The target is Complex III assembly factor LYRM7 from Bos taurus.

Target sequence: MGQAAKVLQLFKTLHRTRQQVFKNDARALEAARKKINEEFKCNKTETSPKKIEELIKIGSDVELILRTSVIQGIHTDHNTLKLVPRKDLLIENVPYCDAPTQKQ

Starting binder: PLKIEILGIEIPIPPSLTEAQRALFLESGSLPMPYREVRRRKEAGEDPEEIARFVARESLRLRRRLARLFLQ

Co-folded model of the target and the binder:
Amino acid sequence: MGQAAKVLQLFKTLHRTRQQVFKNDARALEAARKKINEEFKCNKTETSPKKIEELIKIGSDVELILRTSVIQGIHTDHNTLKLVPRKDLLIENVPYCDAPTQKQ
Amino acid sequence: PLKIEILGIEIPIPPSLTEAQRALFLESGSLPMPYREVRRRKEAGEDPEEIARFVARESLRLRRRLARLFLQ
């Protein structure tokens, strides 16, 4: 896969992960959307293949952290933010073993 | 000040949050933290205070990695 294709794929993946992580939070969705777009626009003029590859690695690390480690929560009335993991975080460590369908 | 709760473990808000991190995370109500490792340690019976110190430390490391792109 060429480097330009990797940059485009990373851009798309970051936006998809943004939508999954900040689902139902319009302010965080918009803030992250603007930041991703701004960072990729600012780096669009970079021509050094070594520097571009470094930026791809940084972006991929950020995407992994967003997907695996950014947890949303609910504010309670006792000055506490109660973090509530998304369903994909609760299930992802168990790839499957779901019984096949059987019966009627 | 706000506290954070995950899996029944209370963690104080880290004082090292930048203004950008406070705006993004406190406004949206989220925090980067190593959820799967916290879950594993809790299931293994580790002391909640030790888990809380682990979370505080690793949340800072995660925020620093995020800042390489986002939250400077």
């Amino acid at each position: 896969m060429g480097q330009a294709a990797k940059v485009l794929q990373l851009f798309k993946t970051l936006h998809r992960t943004r939508q999954q992580v900040f689902k139902n939070d319009a302010r965080a969705l918009e803030a992250a959307r603007k930041k991703i777009n701004e960072e990729f626009k600012c780096n669009k003029t970079e021509t050094s293949p070594k520097k571009i590859e470094e930026l791809i690695k940084i972006g991929s690390d950020v995407e992994l952290i967003l997907r695996t480690s950014v947890i949303q929560g609910i504010h309670t009335d006792h000055n506490t933010l109660k973090l509530v993991p998304r369903k994909d975080l609760l299930i992802e460590n168990v790839p499957y073993c779901d019984a096949p369908t059987q019966k009627q | 000040p706000l506290k954070i709760e995950i899996l029944g473990i209370e963690i104080p808000i880290p004082p090292s949050l930048t203004e950008a991190q406070r705006a993004l995370f406190l406004e949206s109500g989220s925090l980067p933290m190593p959820y799967r490792e916290v879950r594993r340690r809790k299931e293994a019976g580790e002391d909640p205070e030790e888990i809380a110190r682990f979370v505080a430390r690793e949340s800072l490391r995660l925020r620093r990695r995020l800042a390489r792109l986002f939250l400077q």

All structures and binding outcomes here are computed predictions rather than measurements.

## Candidate 1

Binder lysine 3 pairs its backbone with target Asn79 and Leu81 and rests against Thr80. If we mutate lysine 3 to arginine, is the complex more or less stable?

Less stable, by prediction, so the starting binder remains the template for further mutations. Arginine keeps the backbone bonds but loses Thr80, suggesting that its broader tip fits less well despite the same charge.

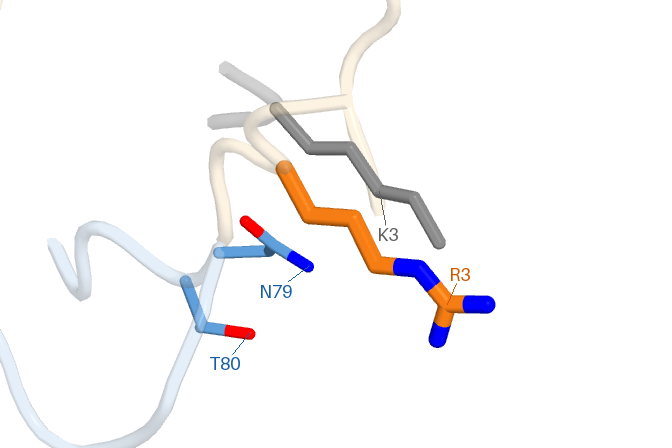
Lysine 3 to arginine, with the old side chain gray, the new one orange, and target Asn79 and Thr80 blue. The close-ups each come from a single predicted structure, whose polar contacts are dashed; the text follows the consensus of the predictions, so the two can differ.

## Candidate 2

Binder proline 32 grazes target Ser69 and Val70; arginine 39 hydrogen-bonds to the backbone of target Leu90. With proline 32 to methionine and arginine 39 to tryptophan, does the binder hold on differently?

Yes, its predicted hold weakens. Methionine meets target Val70, but tryptophan finds no stable partner and a salt bridge to target Asp61 disappears. Those losses may outweigh the gain.

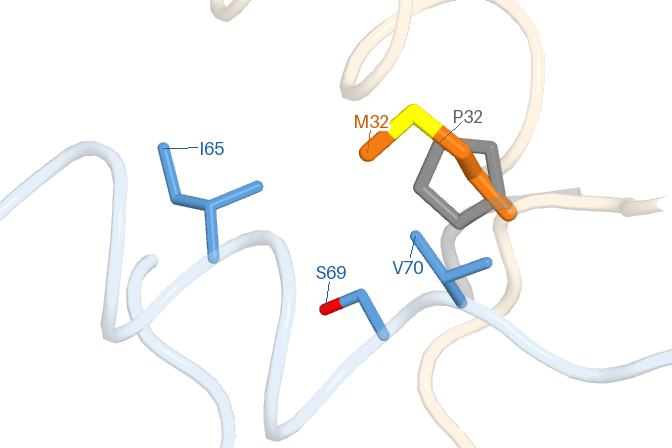
Proline 32 to methionine, with target Ile65, Ser69 and Val70.

## Candidate 3

Binder glutamate 5 pairs with target Leu81 and Leu83 and touches Lys82; methionine 33 pairs with target Ser69 and touches Ile71 and Leu83. Which way do glutamate 5 to asparagine and methionine 33 to histidine shift affinity?

Sharply downward, in the prediction, with no reliable binding arrangement. Losing methionine's nonpolar packing may contribute.

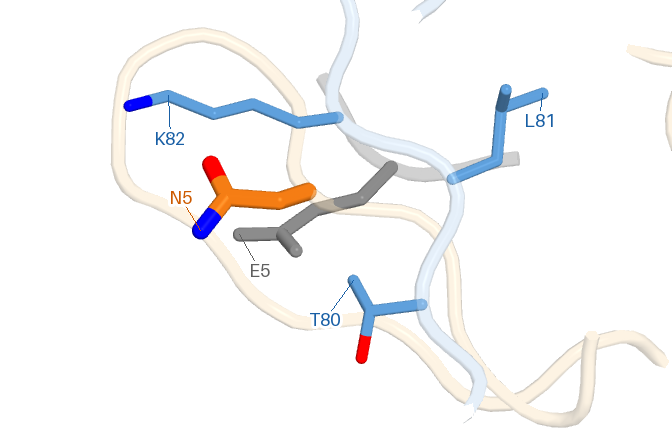
Glutamate 5 to asparagine, with target Thr80, Leu81 and Lys82.

## Candidate 4

Binder leucine 2, lysine 3 and leucine 62 touch target Asn79, Thr80 and Ile65, respectively. What is the expected outcome of leucine 2 to glutamate, lysine 3 to arginine and leucine 62 to arginine?

Greatly diminished predicted binding. The binder's placement becomes uncertain, possibly because charges replace two nonpolar contacts.

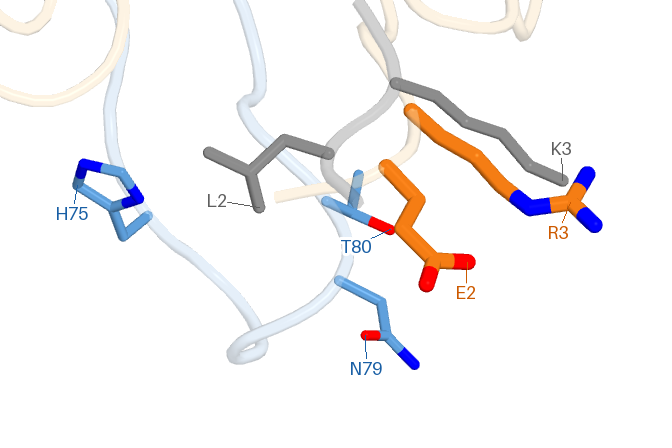
Leucine 2 to glutamate and lysine 3 to arginine, with target His75, Asn79 and Thr80.

## Candidate 5

Binder leucine 31 pairs with target Ile71 and lies against Leu83. Does leucine 31 to glutamate improve binding?

No, a large regression is predicted, without a dependable complex. Burying a charge among these nonpolar residues is probably costly.

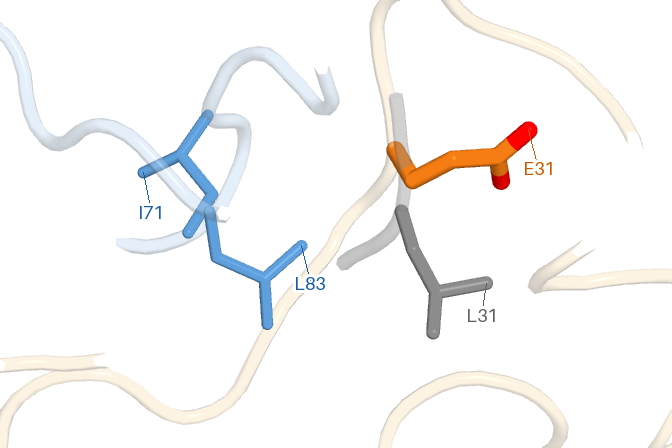
Leucine 31 to glutamate, with target Ile71 and Leu83.

## Candidate 6

Binder serine 28 brushes target Asp25 and Ala28; methionine 33 covers target Ile71 and Leu83. With serine 28 to tyrosine and methionine 33 to tyrosine, is the complex more or less stable?

Far less stable, as modelled. No clear docking emerges; either bulky ring might crowd the interface.

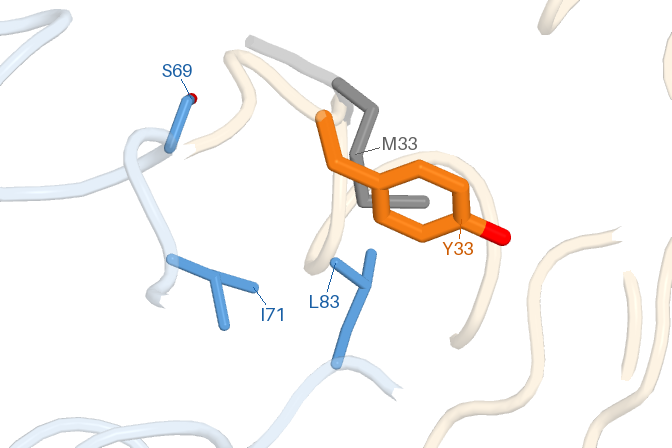
Methionine 33 to tyrosine, with target Ser69, Ile71 and Leu83.

## Candidate 7

Binder glutamate 27 forms a salt bridge with target Arg27; serine 30 touches target Gln72. Do glutamate 27 to arginine and serine 30 to proline change the binder's hold?

Yes, it is predicted to hold better, and both mutations enter the template. The new arginine only skims the target, while proline meets target Phe22 and binder Ser28 bonds to the backbone of target His75. Proline may add nonpolar packing and rigidity, though neither mutation is tested alone.

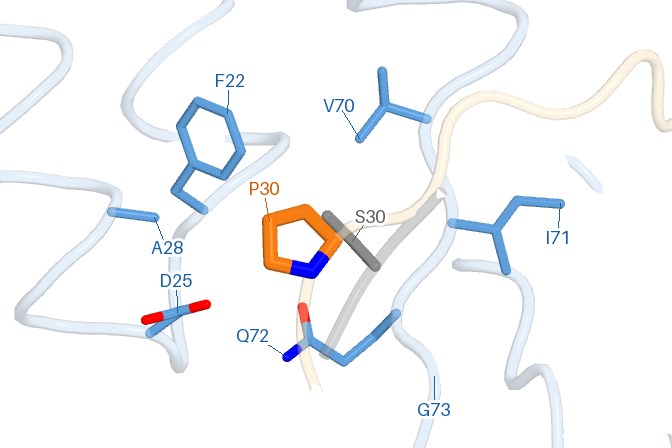
Serine 30 to proline, with target residues including Phe22 and Gln72.

## Candidate 8

Binder lysine 3 touches target Thr80; arginine 27 skims target His75 and Leu81. Which way do lysine 3 to threonine and arginine 27 to asparagine move affinity?

Predicted affinity drops. Asparagine stays peripheral, while threonine keeps the backbone pairing but loses Thr80, perhaps for lack of reach.

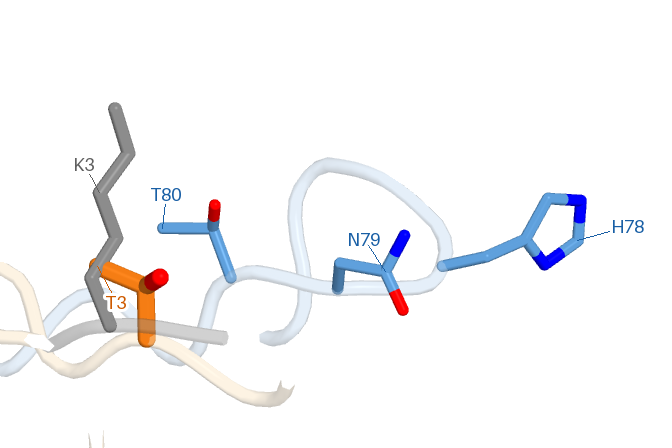
Lysine 3 to threonine, with target His78, Asn79 and Thr80.

## Candidate 9

Binder phenylalanine 25 bonds through its backbone to target His75 and touches Leu81; methionine 33 contacts target Ser69 and Ile71. What should we expect from phenylalanine 25 to threonine and methionine 33 to threonine?

Much weaker computed binding, with no trustworthy placement. Two short threonines probably supply too little nonpolar surface.

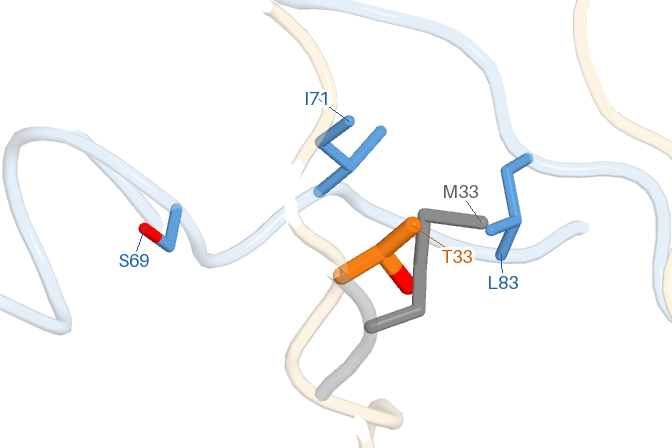
Methionine 33 to threonine, with target Ser69, Ile71 and Leu83.

## Candidate 10

Binder serine 28 and glycine 29 bond to the target backbone at His75 and Gly73, respectively; binder arginine 36 now lacks a consistent partner. Do serine 28 to histidine, glycine 29 to tyrosine and arginine 36 to glycine improve binding?

No, predicted binding falls steeply and the arrangement is unresolved. Tyrosine may obstruct the strand pairing that glycine allows.

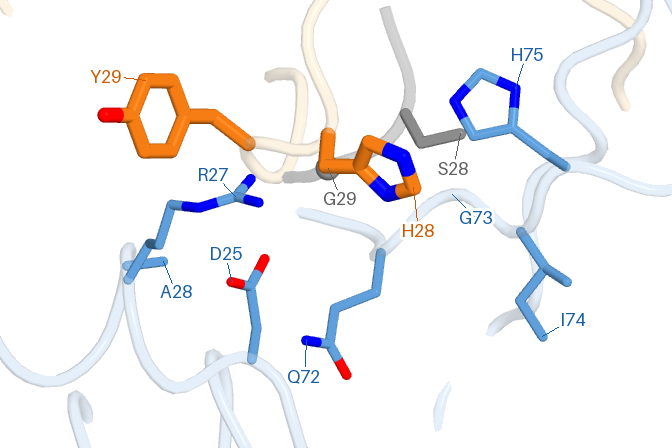
Serine 28 to histidine and glycine 29 to tyrosine, with target residues including Gly73 and His75.

## Candidate 11

Binder methionine 33 contacts target Ser69 and Ile71; the binder's helical leucine 66 meets target Val62, Ile65 and Leu66. Do methionine 33 to leucine and leucine 66 to histidine make the complex more or less stable?

Less stable, by prediction. The new leucine preserves methionine's contacts and adds target Leu83, but histidine trades target Leu66 for Asp61, and binder Arg65 loses its salt bridge. A polar ring may suit this oily patch poorly.

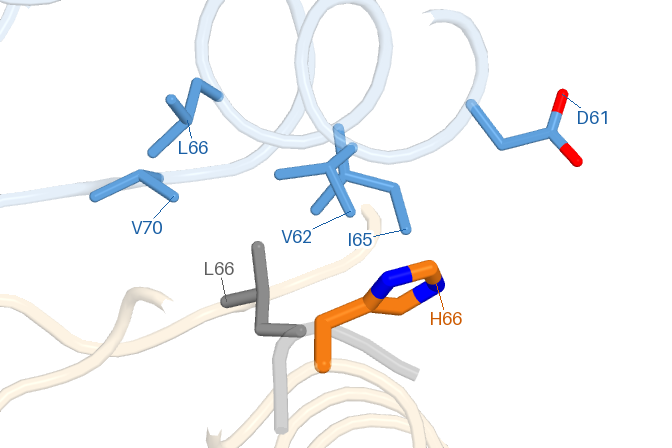
Leucine 66 to histidine, with target Asp61, Val62, Ile65 and Leu66.

## Candidate 12

Binder isoleucine 6 and leucine 31 touch target Leu83; tyrosine 35 meets target Pro85 and Leu89. With isoleucine 6 to leucine, leucine 31 to isoleucine and tyrosine 35 to phenylalanine, does the binder hold differently?

Yes, its modelled hold improves, and all three join the template. They add contacts with target Pro85, Leu81 and Ile71, respectively. Together they probably fit the hydrophobic surface more closely.

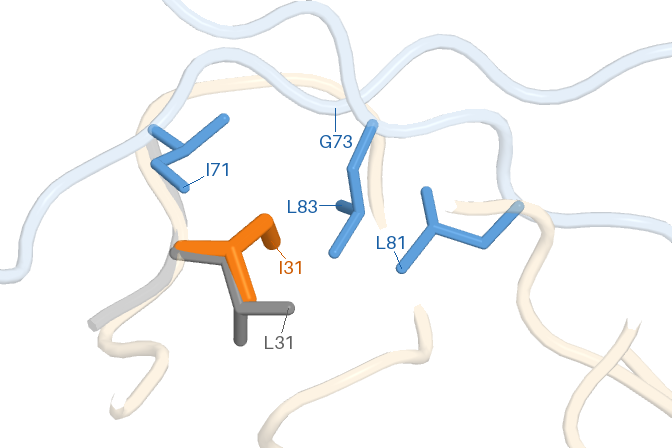
Leucine 31 to isoleucine, with target Ile71, Leu81 and Leu83.

## Candidate 13

Binder lysine 3 touches target Thr80, leucine 66 meets target Ile65 and Leu66, and glutamine 72 grazes target Glu39. Where do lysine 3 to histidine, leucine 66 to serine and glutamine 72 to tyrosine take affinity?

Downward, as computed. Tyrosine gains contacts including target Leu55 and Ile58, but histidine loses Thr80 and serine loses target Leu66. The terminal gains apparently cannot compensate.

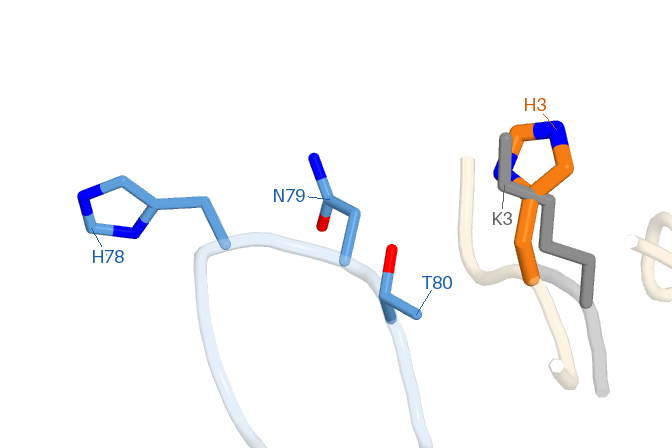
Lysine 3 to histidine, with target His78, Asn79 and Thr80.

## Candidate 14

Binder glycine 29 pairs with target Gly73, methionine 33 covers target Ile71 and Leu83, and glutamine 72 brushes target Glu39. What is expected from glycine 29 to histidine, methionine 33 to threonine and glutamine 72 to asparagine?

Diminished binding is predicted. On the target, histidine exchanges Gly73 pairing for Ala28 contact, threonine loses Ile71, and asparagine hardly reaches Lys35. Poorer pairing and packing may both matter.

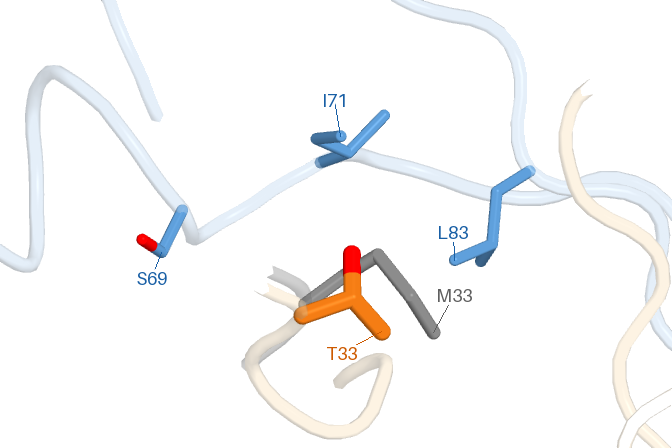
Methionine 33 to threonine, with target Ser69, Ile71 and Leu83.

## Candidate 15

Binder leucine 26 bonds through its backbone to target His75; proline 30 rests on target Phe22. Are leucine 26 to histidine and proline 30 to tyrosine an improvement?

No, a predicted regression. Tyrosine keeps Phe22 and adds target Asp25, Val70 and Gln72, but binder positions 25 and 26 lose their His75 bonds. Loop geometry may matter more than extra contact.

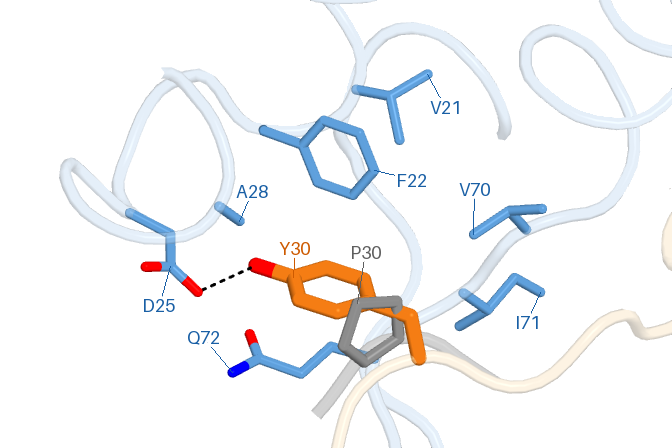
Proline 30 to tyrosine, with target Phe22, Asp25, Val70 and Gln72.

## Candidate 16

Binder leucine 71, in the tail, scarcely reaches target Lys35 and Glu39. Does leucine 71 to proline leave the complex more or less stable?

More stable in the prediction, so proline joins the template. It settles against Lys35, perhaps because its ring restrains the tail.

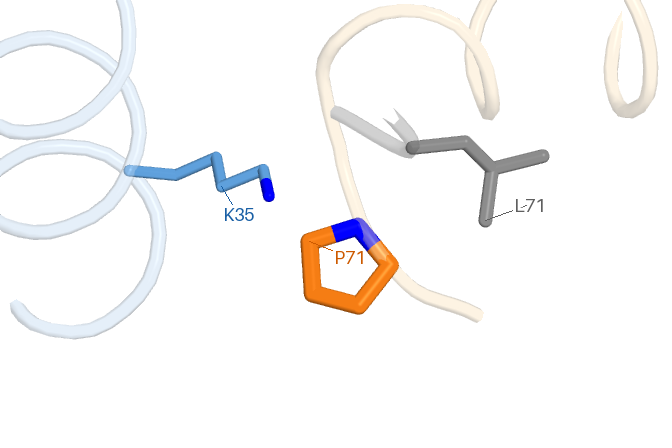
Leucine 71 to proline beside target Lys35, with the old binder overlaid on the new pose.

## Candidate 17

Binder methionine 33 still pairs with target Ser69 and covers Ile71 and Leu83. Does methionine 33 to asparagine alter the hold?

Yes, the predicted hold is far weaker, with no reliable placement. This lone mutation suggests that a short polar amide cannot replace methionine's hydrophobic reach.

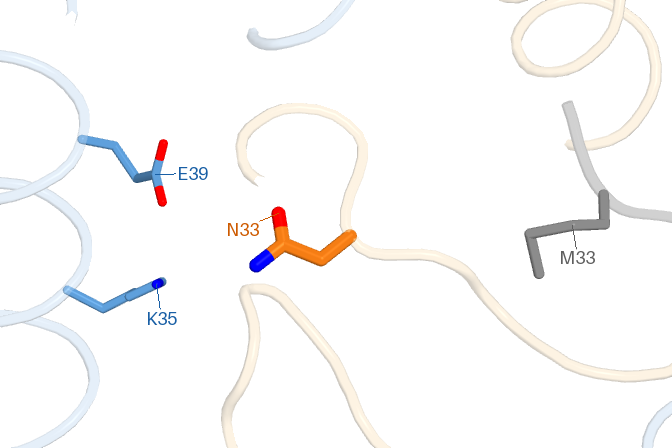
Methionine 33 to asparagine, with target Lys35 and Glu39 and the old binder overlaid on the new pose.

## What the predictions favor

Candidate 16 is best overall, with far better predicted binding than the start. It combines its own mutation with those of candidates 7 and 12.

Final binder: PLKIELLGIEIPIPPSLTEAQRALFLRSGPIPMPFREVRRRKEAGEDPEEIARFVARESLRLRRRLARLFPQ

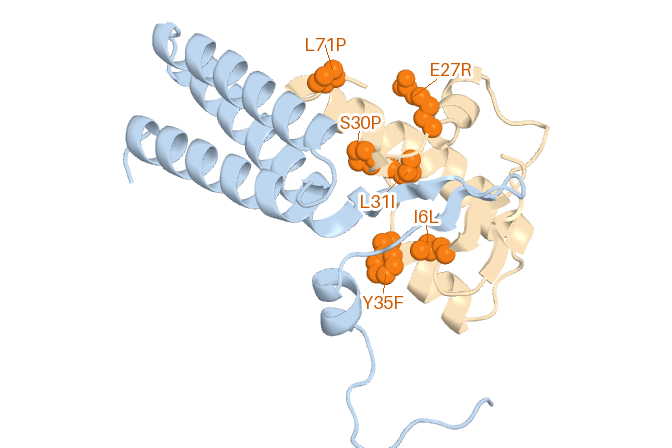
The final complex, with the target pale blue, the binder pale orange and mutated side chains as orange spheres.

The predictions favor binder strands that pair with the target backbone around Ser69 to Gly73 and Asn79 to Leu83. Nonpolar binder residues Ile4, Leu6, Phe25, Ile31, Met33 and Phe35 cover the surface formed by target Ile71, Leu81, Leu83 and Pro85. Binder Leu62, Leu66, Leu69 and Phe70 supply a second hydrophobic patch against the target's helices, flanked by arginines that form salt bridges with target Asp61.

Within the binder, they also favor lysine at 3, proline at 71 and, less certainly because these positions never change alone, glycine at 29 and proline at 30. They disfavor a charge at 31, a short polar residue at 33, probably polar residues at 66, and extra bulk that comes at the cost of backbone hydrogen bonds.